# Fitting a nanobody to an Actinomycetes transcriptional regulator

How does one binder satisfy both greasy and charged groups on a small surface? The target, a transcriptional regulator from Actinomycetes (possibly a single domain of it), presents strands, loops and a helix that mix aromatic and aliphatic side chains with acidic ones. Burying the nonpolar groups is generally favorable, but any polar group stripped of water needs a new partner.

Target sequence: MNTYTARATREENWWTITVDEVPGLFTQAKRLDQIPSMVRDALTLFPEVETNPDQAQINVIPDPTYADKAAMVIKLQHASQAAQEKATAAAHATAKDFYHSGLTYRDIGKLLEVSFQHAQKLASTS

Starting nanobody (VHH): QVQLVESGGGLVQPGGSLRLSCAASGFTLSSFNNYWVRQAPGKGPEWLSHMSPGGSSTKYTDSVKGRFTISRDNAKNTLYLQMNSLKPDDTAVYYCVAVKFGSPRPLYWGQGTQVTVSS

In silico complex, binder last:
Amino acid sequence: MNTYTARATREENWWTITVDEVPGLFTQAKRLDQIPSMVRDALTLFPEVETNPDQAQINVIPDPTYADKAAMVIKLQHASQAAQEKATAAAHATAKDFYHSGLTYRDIGKLLEVSFQHAQKLASTS
Amino acid sequence: QVQLVESGGGLVQPGGSLRLSCAASGFTLSSFNNYWVRQAPGKGPEWLSHMSPGGSSTKYTDSVKGRFTISRDNAKNTLYLQMNSLKPDDTAVYYCVAVKFGSPRPLYWGQGTQVTVSS
Repeated sequence: MNTYTARATREENWWTITVDEVPGLFTQAKRLDQIPSMVRDALTLFPEVETNPDQAQINVIPDPTYADKAAMVIKLQHASQAAQEKATAAAHATAKDFYHSGLTYRDIGKLLEVSFQHAQKLASTS
Repeated sequence: QVQLVESGGGLVQPGGSLRLSCAASGFTLSSFNNYWVRQAPGKGPEWLSHMSPGGSSTKYTDSVKGRFTISRDNAKNTLYLQMNSLKPDDTAVYYCVAVKFGSPRPLYWGQGTQVTVSS
């Protein structure tokens, strides 16, 4: 299975595509999700390089201008998800500790800024 | 009847210029990806340049970038390759190619025109 690196640059209203491994393979696509199929189609013009274009793995690399900004957003989204998971785990552990210490579910809810029903759920799950 | 016919090849001295033409009939060039391809004796085909269907994008391999210019006259349905600063290594048969990717995938080649760069 051959892997190809498709570099996409924005030119007017199109993504213009070059492939590092195949000098002279040039094509374009309207949308990023179309790039693998456009590259596979273009690979049919290079049978000496690729005998099985439909099976080619296409790694799409957008222009760093777009890719770097998008990667920062994705990184922040992943950090937010990880922080939420940690907060949920801490809430469970803390609610159980408070309940074991003798606090009521109403006091636990006030301390954790949740309803007493939510505090009860937090303190009673494994 | 679909046809691509190249012309404008010939013998030229190093450093000289040539303009190749590729007249299309039976289909519209601007609906297709257009390429110039050359093949030197004993070598595989080299895909030199591309023009997008709408004409908004042109690309070149490093071997010809800055020396060759692809253009298209849509009214004449004709693709061009302006070749400047020609070198002996540019000696080859030059083909124009038109392809519309998808299903079906029509692909047309011209018959080629010989370019010889020699003292």

Every structure here is modelled, and every effect on binding is predicted by scoring those models, with nothing measured. Residues are numbered sequentially along each chain, without an antibody scheme, and belong to the nanobody unless marked as the target's. Each mutant is built from and compared with the running best, initially the starting design.

1. What happens with Y35F, S56T and G102P? Y35 in CDR1 hydrogen-bonds to the backbone of target F26 and rests against target L45, S56 in CDR2 grazes the region around target E12, and the G102 backbone in CDR3 hydrogen-bonds to target D41. The mutant scores far below the start, with no reliable binding pose. Phenylalanine lacks the hydroxyl and proline the backbone NH, so lost hydrogen bonds may contribute.

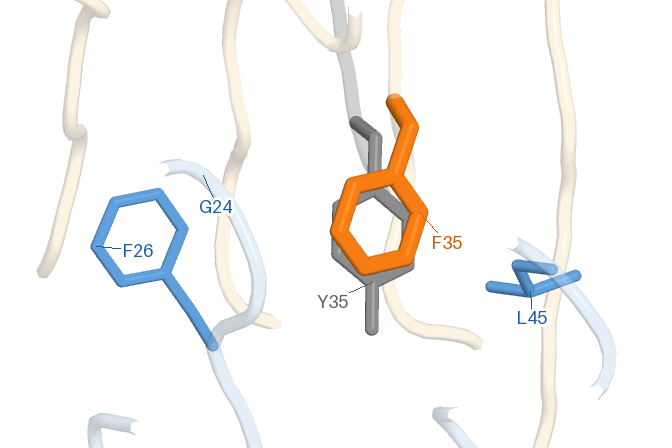
Y35F beside target G24, F26 and L45, with the old side chain gray, the new one orange and target residues blue. Dashes in these pictures mark polar contacts in a single prediction; the text counts only contacts that most of the models share.

2. How do Y35L and L107F fare? Both original residues touch target L45, and Y35 also bonds to the target backbone. Predicted affinity falls sharply, and the nanobody's placement becomes uncertain. Leucine cannot make tyrosine's hydrogen bond, and a ring at 107 in CDR3 might crowd the helix.

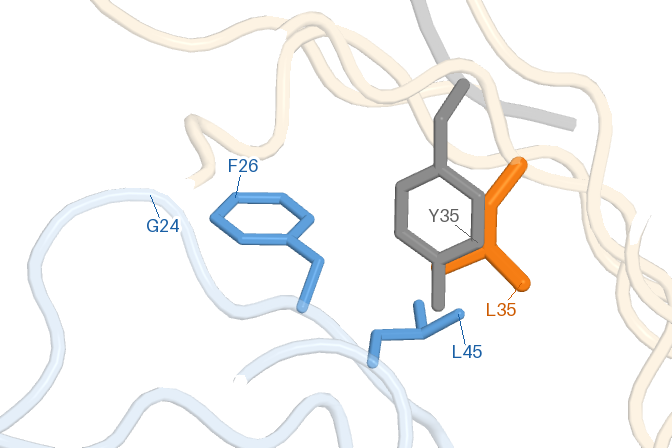
Y35L with target G24, F26 and L45.

3. What follows from H50E and F101Y? H50 in CDR2 lies against target F26, while F101 in CDR3 nestles among target M38, D41, A42 and L45. This pair scores far below the running best and yields no dependable complex. Either change could put a polar group where shedding water is costly.

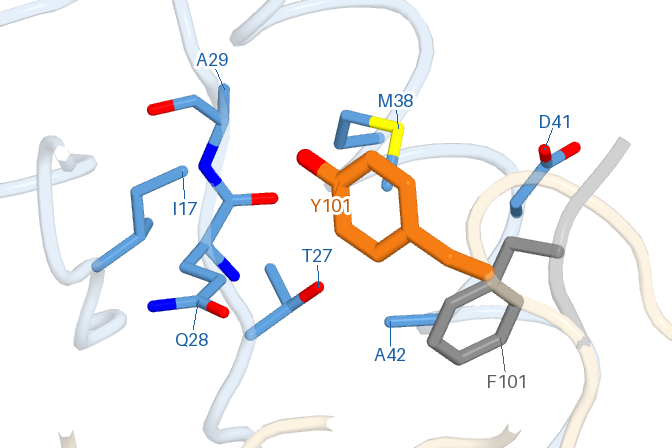
F101Y overlaid on the earlier pose, near target T27, M38, D41 and A42.

4. What do G55S, R105K and L107V do together? G55 in CDR2 has no lasting contact, R105 in CDR3 forms a salt bridge with target D41 and touches target T44, and L107 meets target L45. Predicted affinity rises, and all three changes carry forward. K105 keeps the salt bridge and hydrogen-bonds to target T44 and the target D41 backbone, while S55 brushes target E12. V107 and now V99 touch target L45, although Y35 loses its packing there and S52 its packing against target Q28. Lysine's added bonds plausibly help, but their effect is not isolated.

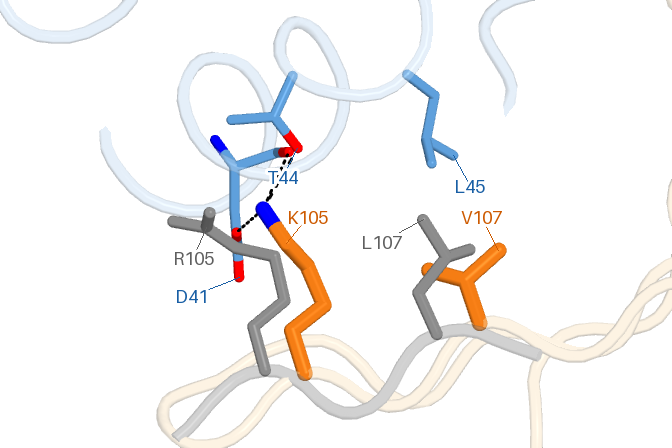
R105K and L107V with target D41, T44 and L45.

5. Where do Y35F, S55G and G102S lead? Y35 bonds to the target F26 backbone, S55 skims target E12, and G102 bonds to target D41. The mutant scores below the running best. F35 only grazes the target, and residues 55 and 102 make no stable contact. The lost hydrogen bonds probably outweigh new packing by S52 against target Q28 and K59 against target T16.

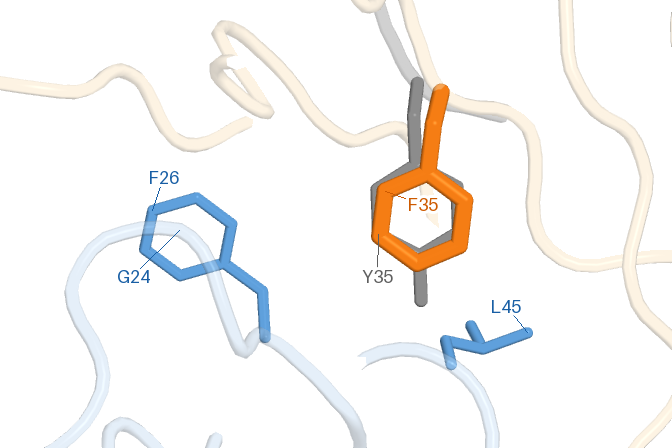
Y35F near target G24, F26 and L45.

6. What is the effect of F101I with K105Q? F101 sits against the target helix, and K105 engages target D41 and T44. Predicted affinity falls steeply, with no settled pose. Isoleucine may fit poorly in place of a flat ring, and neutral glutamine cannot form a salt bridge.

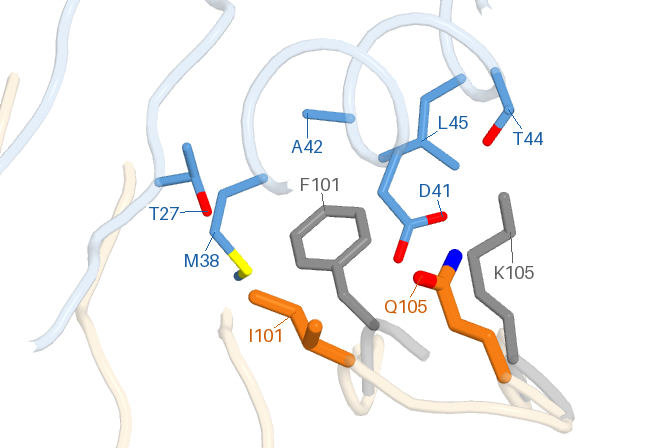
F101I and K105Q overlaid on the earlier pose, with target M38, D41, T44 and L45.

7. How does the site respond to Y35H and F101W? The original rings supply the bond to target F26 and the packing around target M38 and A42. The result scores far below the running best and cannot be placed reliably. Histidine may be too short to reach its partner, or tryptophan too bulky for the space.

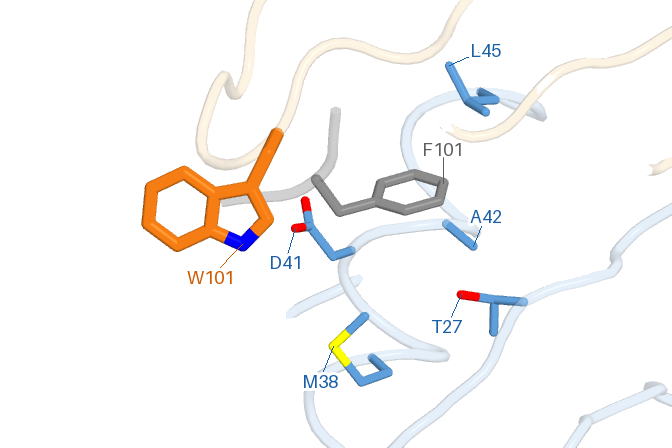
F101W overlaid on the earlier pose, among target M38, D41, A42 and L45.

8. What comes of S52P and T58R in CDR2? S52 hydrogen-bonds to target Q28, whereas T58 has no regular partner. The mutant scores above the running best and replaces it. P52 lies against target Q28, and new backbone hydrogen bonds join P53 to target Q28 and S56 to target E12. Proline may hold the loop in a useful shape, though R58, which makes no persistent contact, could also help on this acidic surface.

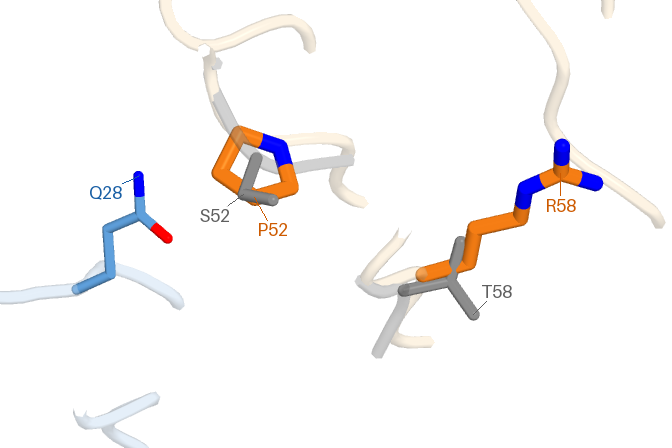
S52P and T58R with target Q28.

9. What about G54D, S55D and F101L? G54 lightly touches target W14, S55 now rests against target E12, and F101 packs into the target helix. Predicted affinity falls a long way, and no clear pose emerges. The aspartates may be repelled by target E11 and E12, while leucine may cover the helix less well than a ring.

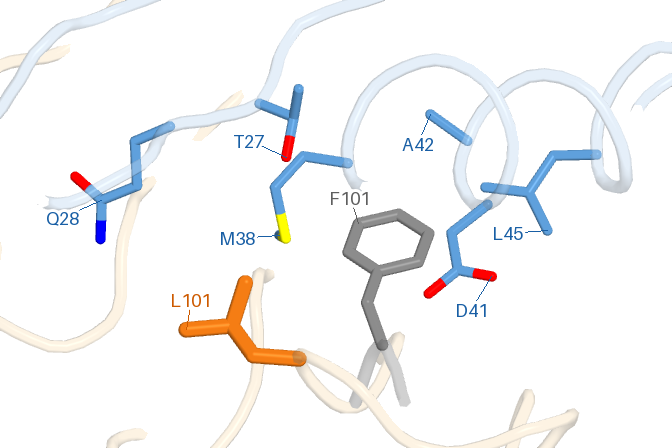
F101L overlaid on the earlier pose, with target M38, D41, A42 and L45.

10. How do P52S, S57A and V99F compare with the running best? P52 touches target Q28, S57 hydrogen-bonds to target E11, and V99 in CDR3 meets target L45. The mutant scores far below it. S52 bonds to target Q28, A57 merely packs against target E11, and F99 reaches target D41 and L45. Meanwhile F101 loses target L45, and the backbone-mediated bonds of S56 and K105 disappear. Crowding by the new ring and a looser CDR2 are both plausible causes.

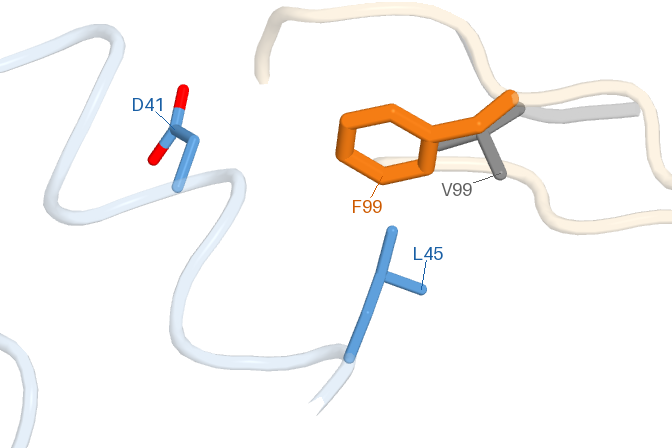
V99F with target D41 and L45.

11. What do G54L and S56H bring? G54 grazes target W14, and S56 hydrogen-bonds to target E12 through backbone and side chain. Predicted affinity is essentially unchanged, so neither change is kept. H56 preserves those bonds and adds packing against target E12, while L54 finds no lasting partner. The extra bulk seems to offer little.

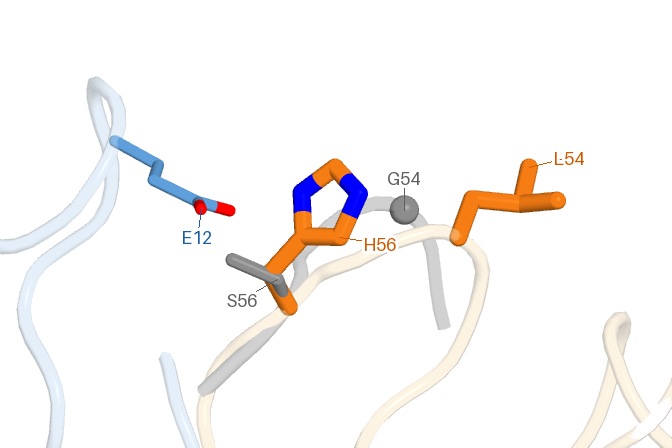
S56H and G54L with target E12.

12. What happens when P52E accompanies K105R? P52 rests against target Q28, and K105 bonds to target D41 and T44. This mutant scores far below the running best, without a trustworthy pose. Arginine at 105 is compatible with the starting complex, so suspicion falls more on E52, which removes proline's constraint and adds negative charge near the target's glutamates.

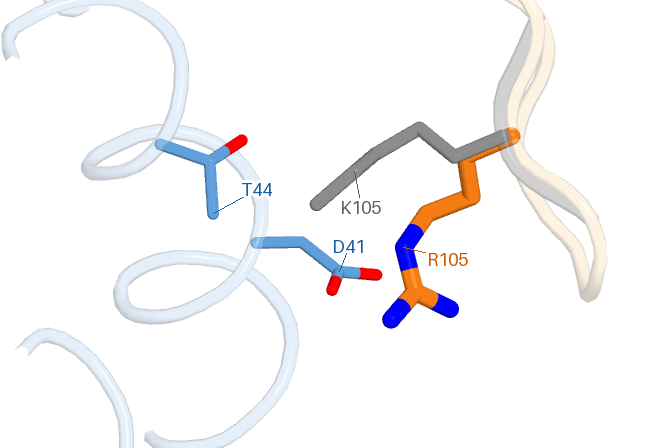
K105R overlaid on the earlier pose, beside target D41 and T44.

13. How do F32Y, P104D and V107I play out? F32 in CDR1 and P104 in CDR3 have no consistent contacts, while V107 touches target L45. Predicted affinity falls. Y32 and D104 remain unengaged and I107 keeps the contact, but K105 loses its hydrogen bonds to target T44 and the target D41 backbone. That loss may outweigh new contacts from Y35, G54 and S55 to target L45, W14 and Q28, respectively.

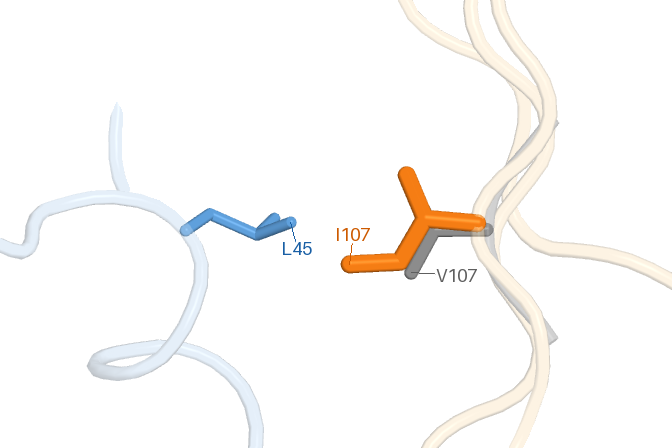
V107I beside target L45.

14. What results from F101D and V107L? Both original side chains touch target L45, with F101 also reaching target M38, D41 and A42. The pair scores far below the running best, and its position on the target is unresolved. Since the start accommodates L107, the likelier culprit is aspartate, which brings a like charge toward target D41 and removes nonpolar packing.

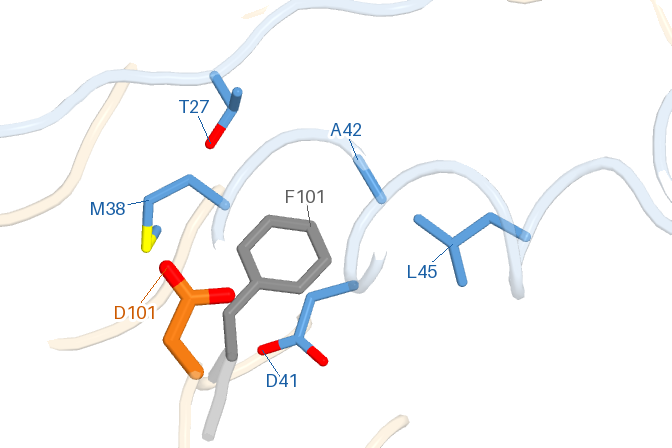
F101D overlaid on the earlier pose, near target M38, D41, A42 and L45.

15. Where do Y35F, G54Y and G102R take the design? Y35 and G102 hydrogen-bond to target F26 and D41, respectively, and G54 brushes target W14. Predicted affinity falls heavily, with no convincing complex. Mutant 5 keeps a pose despite Y35F, which suggests that large side chains at one or both glycines add clashes or backbone strain.

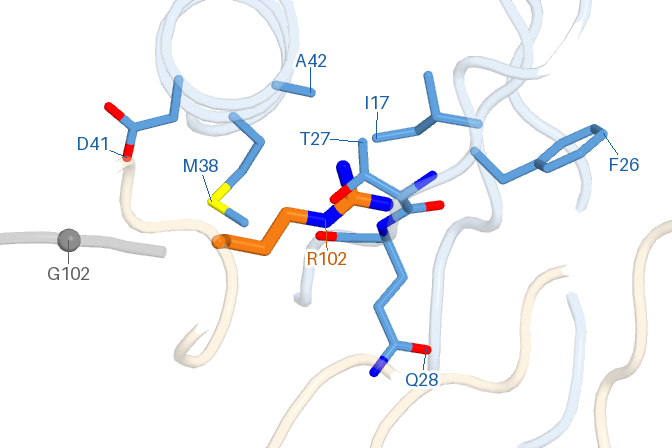
G102R overlaid on the earlier pose, with target T27, M38, D41 and A42.

16. What follows from P53F, K59Y and G102S? The P53 backbone bonds to target Q28, K59 pairs with target E11 and touches target F26, and G102 bonds to target D41. The mutant scores far below the running best and lacks a credible pose. G102S does not abolish the pose in mutant 5, so the lost salt bridge or a reshaped CDR2 probably contributes.

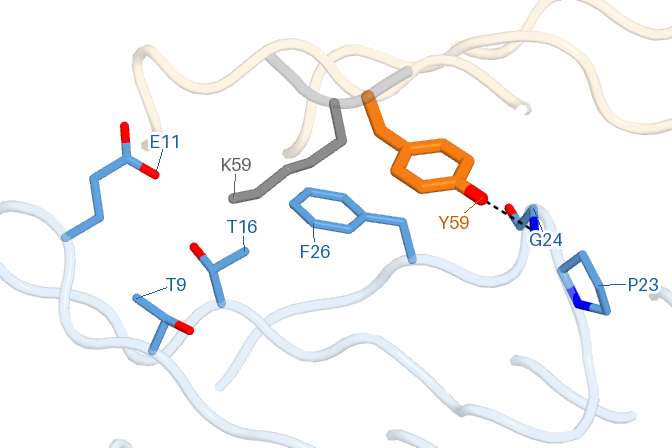
K59Y with target E11, T16 and F26.

17. What does N33S do alone? N33 in CDR1 makes no sustained contact with the target. Predicted affinity rises, and the change joins the running best. S33 and H50 now hydrogen-bond to target Q28, while P53 gives up its bond there. Y35 gains packing against target F26, as does P52 against target W14. The smaller serine probably lets the surrounding residues settle closer to the target strands.

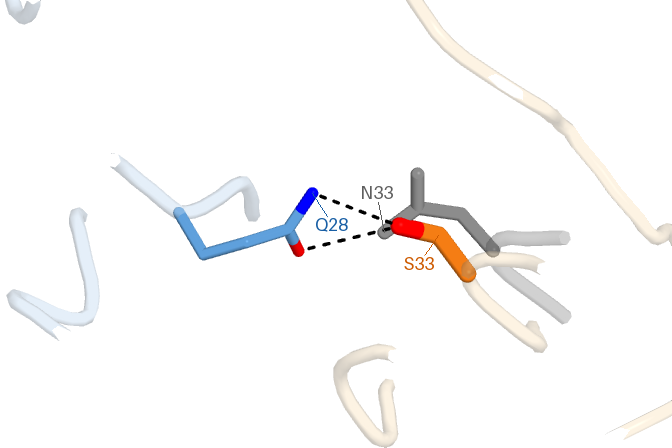
N33S beside target Q28.

18. How do S33K, Y35N and S55R fare? The original residues hydrogen-bond to target Q28, F26 and E12, respectively, and Y35 also leans on target F26. This combination scores far below the running best, leaving no well-defined pose. Lysine may overfill position 33, and asparagine lacks tyrosine's reach and ring. Any attraction between R55 and the target's glutamates appears insufficient to compensate.

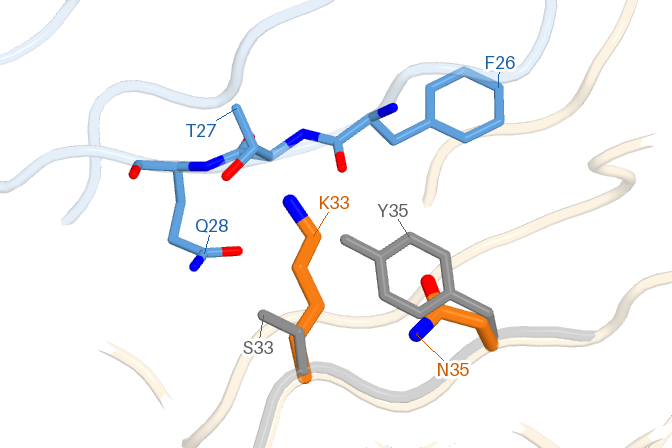
S33K and Y35N overlaid on the earlier pose, with target F26, T27 and Q28.

The best design overall is mutant 17, which carries N33S, S52P, G55S, T58R, R105K and L107V. It scores far above the start, and its interface is predicted with confidence.

Final nanobody: QVQLVESGGGLVQPGGSLRLSCAASGFTLSSFSNYWVRQAPGKGPEWLSHMPPGSSSRKYTDSVKGRFTISRDNAKNTLYLQMNSLKPDDTAVYYCVAVKFGSPKPVYWGQGTQVTVSS

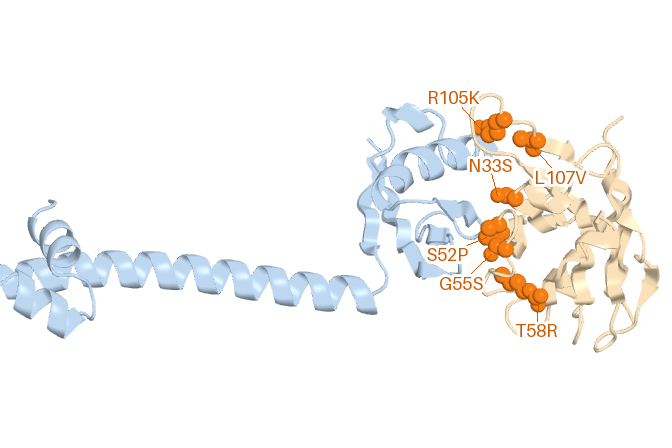
The whole final complex, with the target pale blue, the nanobody pale orange and side chains that differ from the start as orange spheres.

At the target helix, the predictions favor closely fitted nonpolar groups bordered by polar partners. F101 lies among target M38, D41, A42 and L45, while V99, V107 and framework W47 help cover target L45. Glycine at 102 offers its backbone to target D41, and lysine at 105 engages target D41 and T44.

Along the target strands and the adjoining loop, they favor tyrosine at 35 for the target F26 backbone, a small hydroxyl at 33 and histidine at 50 for target Q28, and prolines at 52 and 53 against target W14 and Q28. Serines at 55 to 57 and a positive K59 meet target E11 and E12, with histidine apparently tolerated at 56.

The predictions argue against replacing Y35, F101 or G102, adding acidic residues near this acidic site, or enlarging V99 or V107. These warnings are inferred from mutants with several changes, since only N33S is tested alone.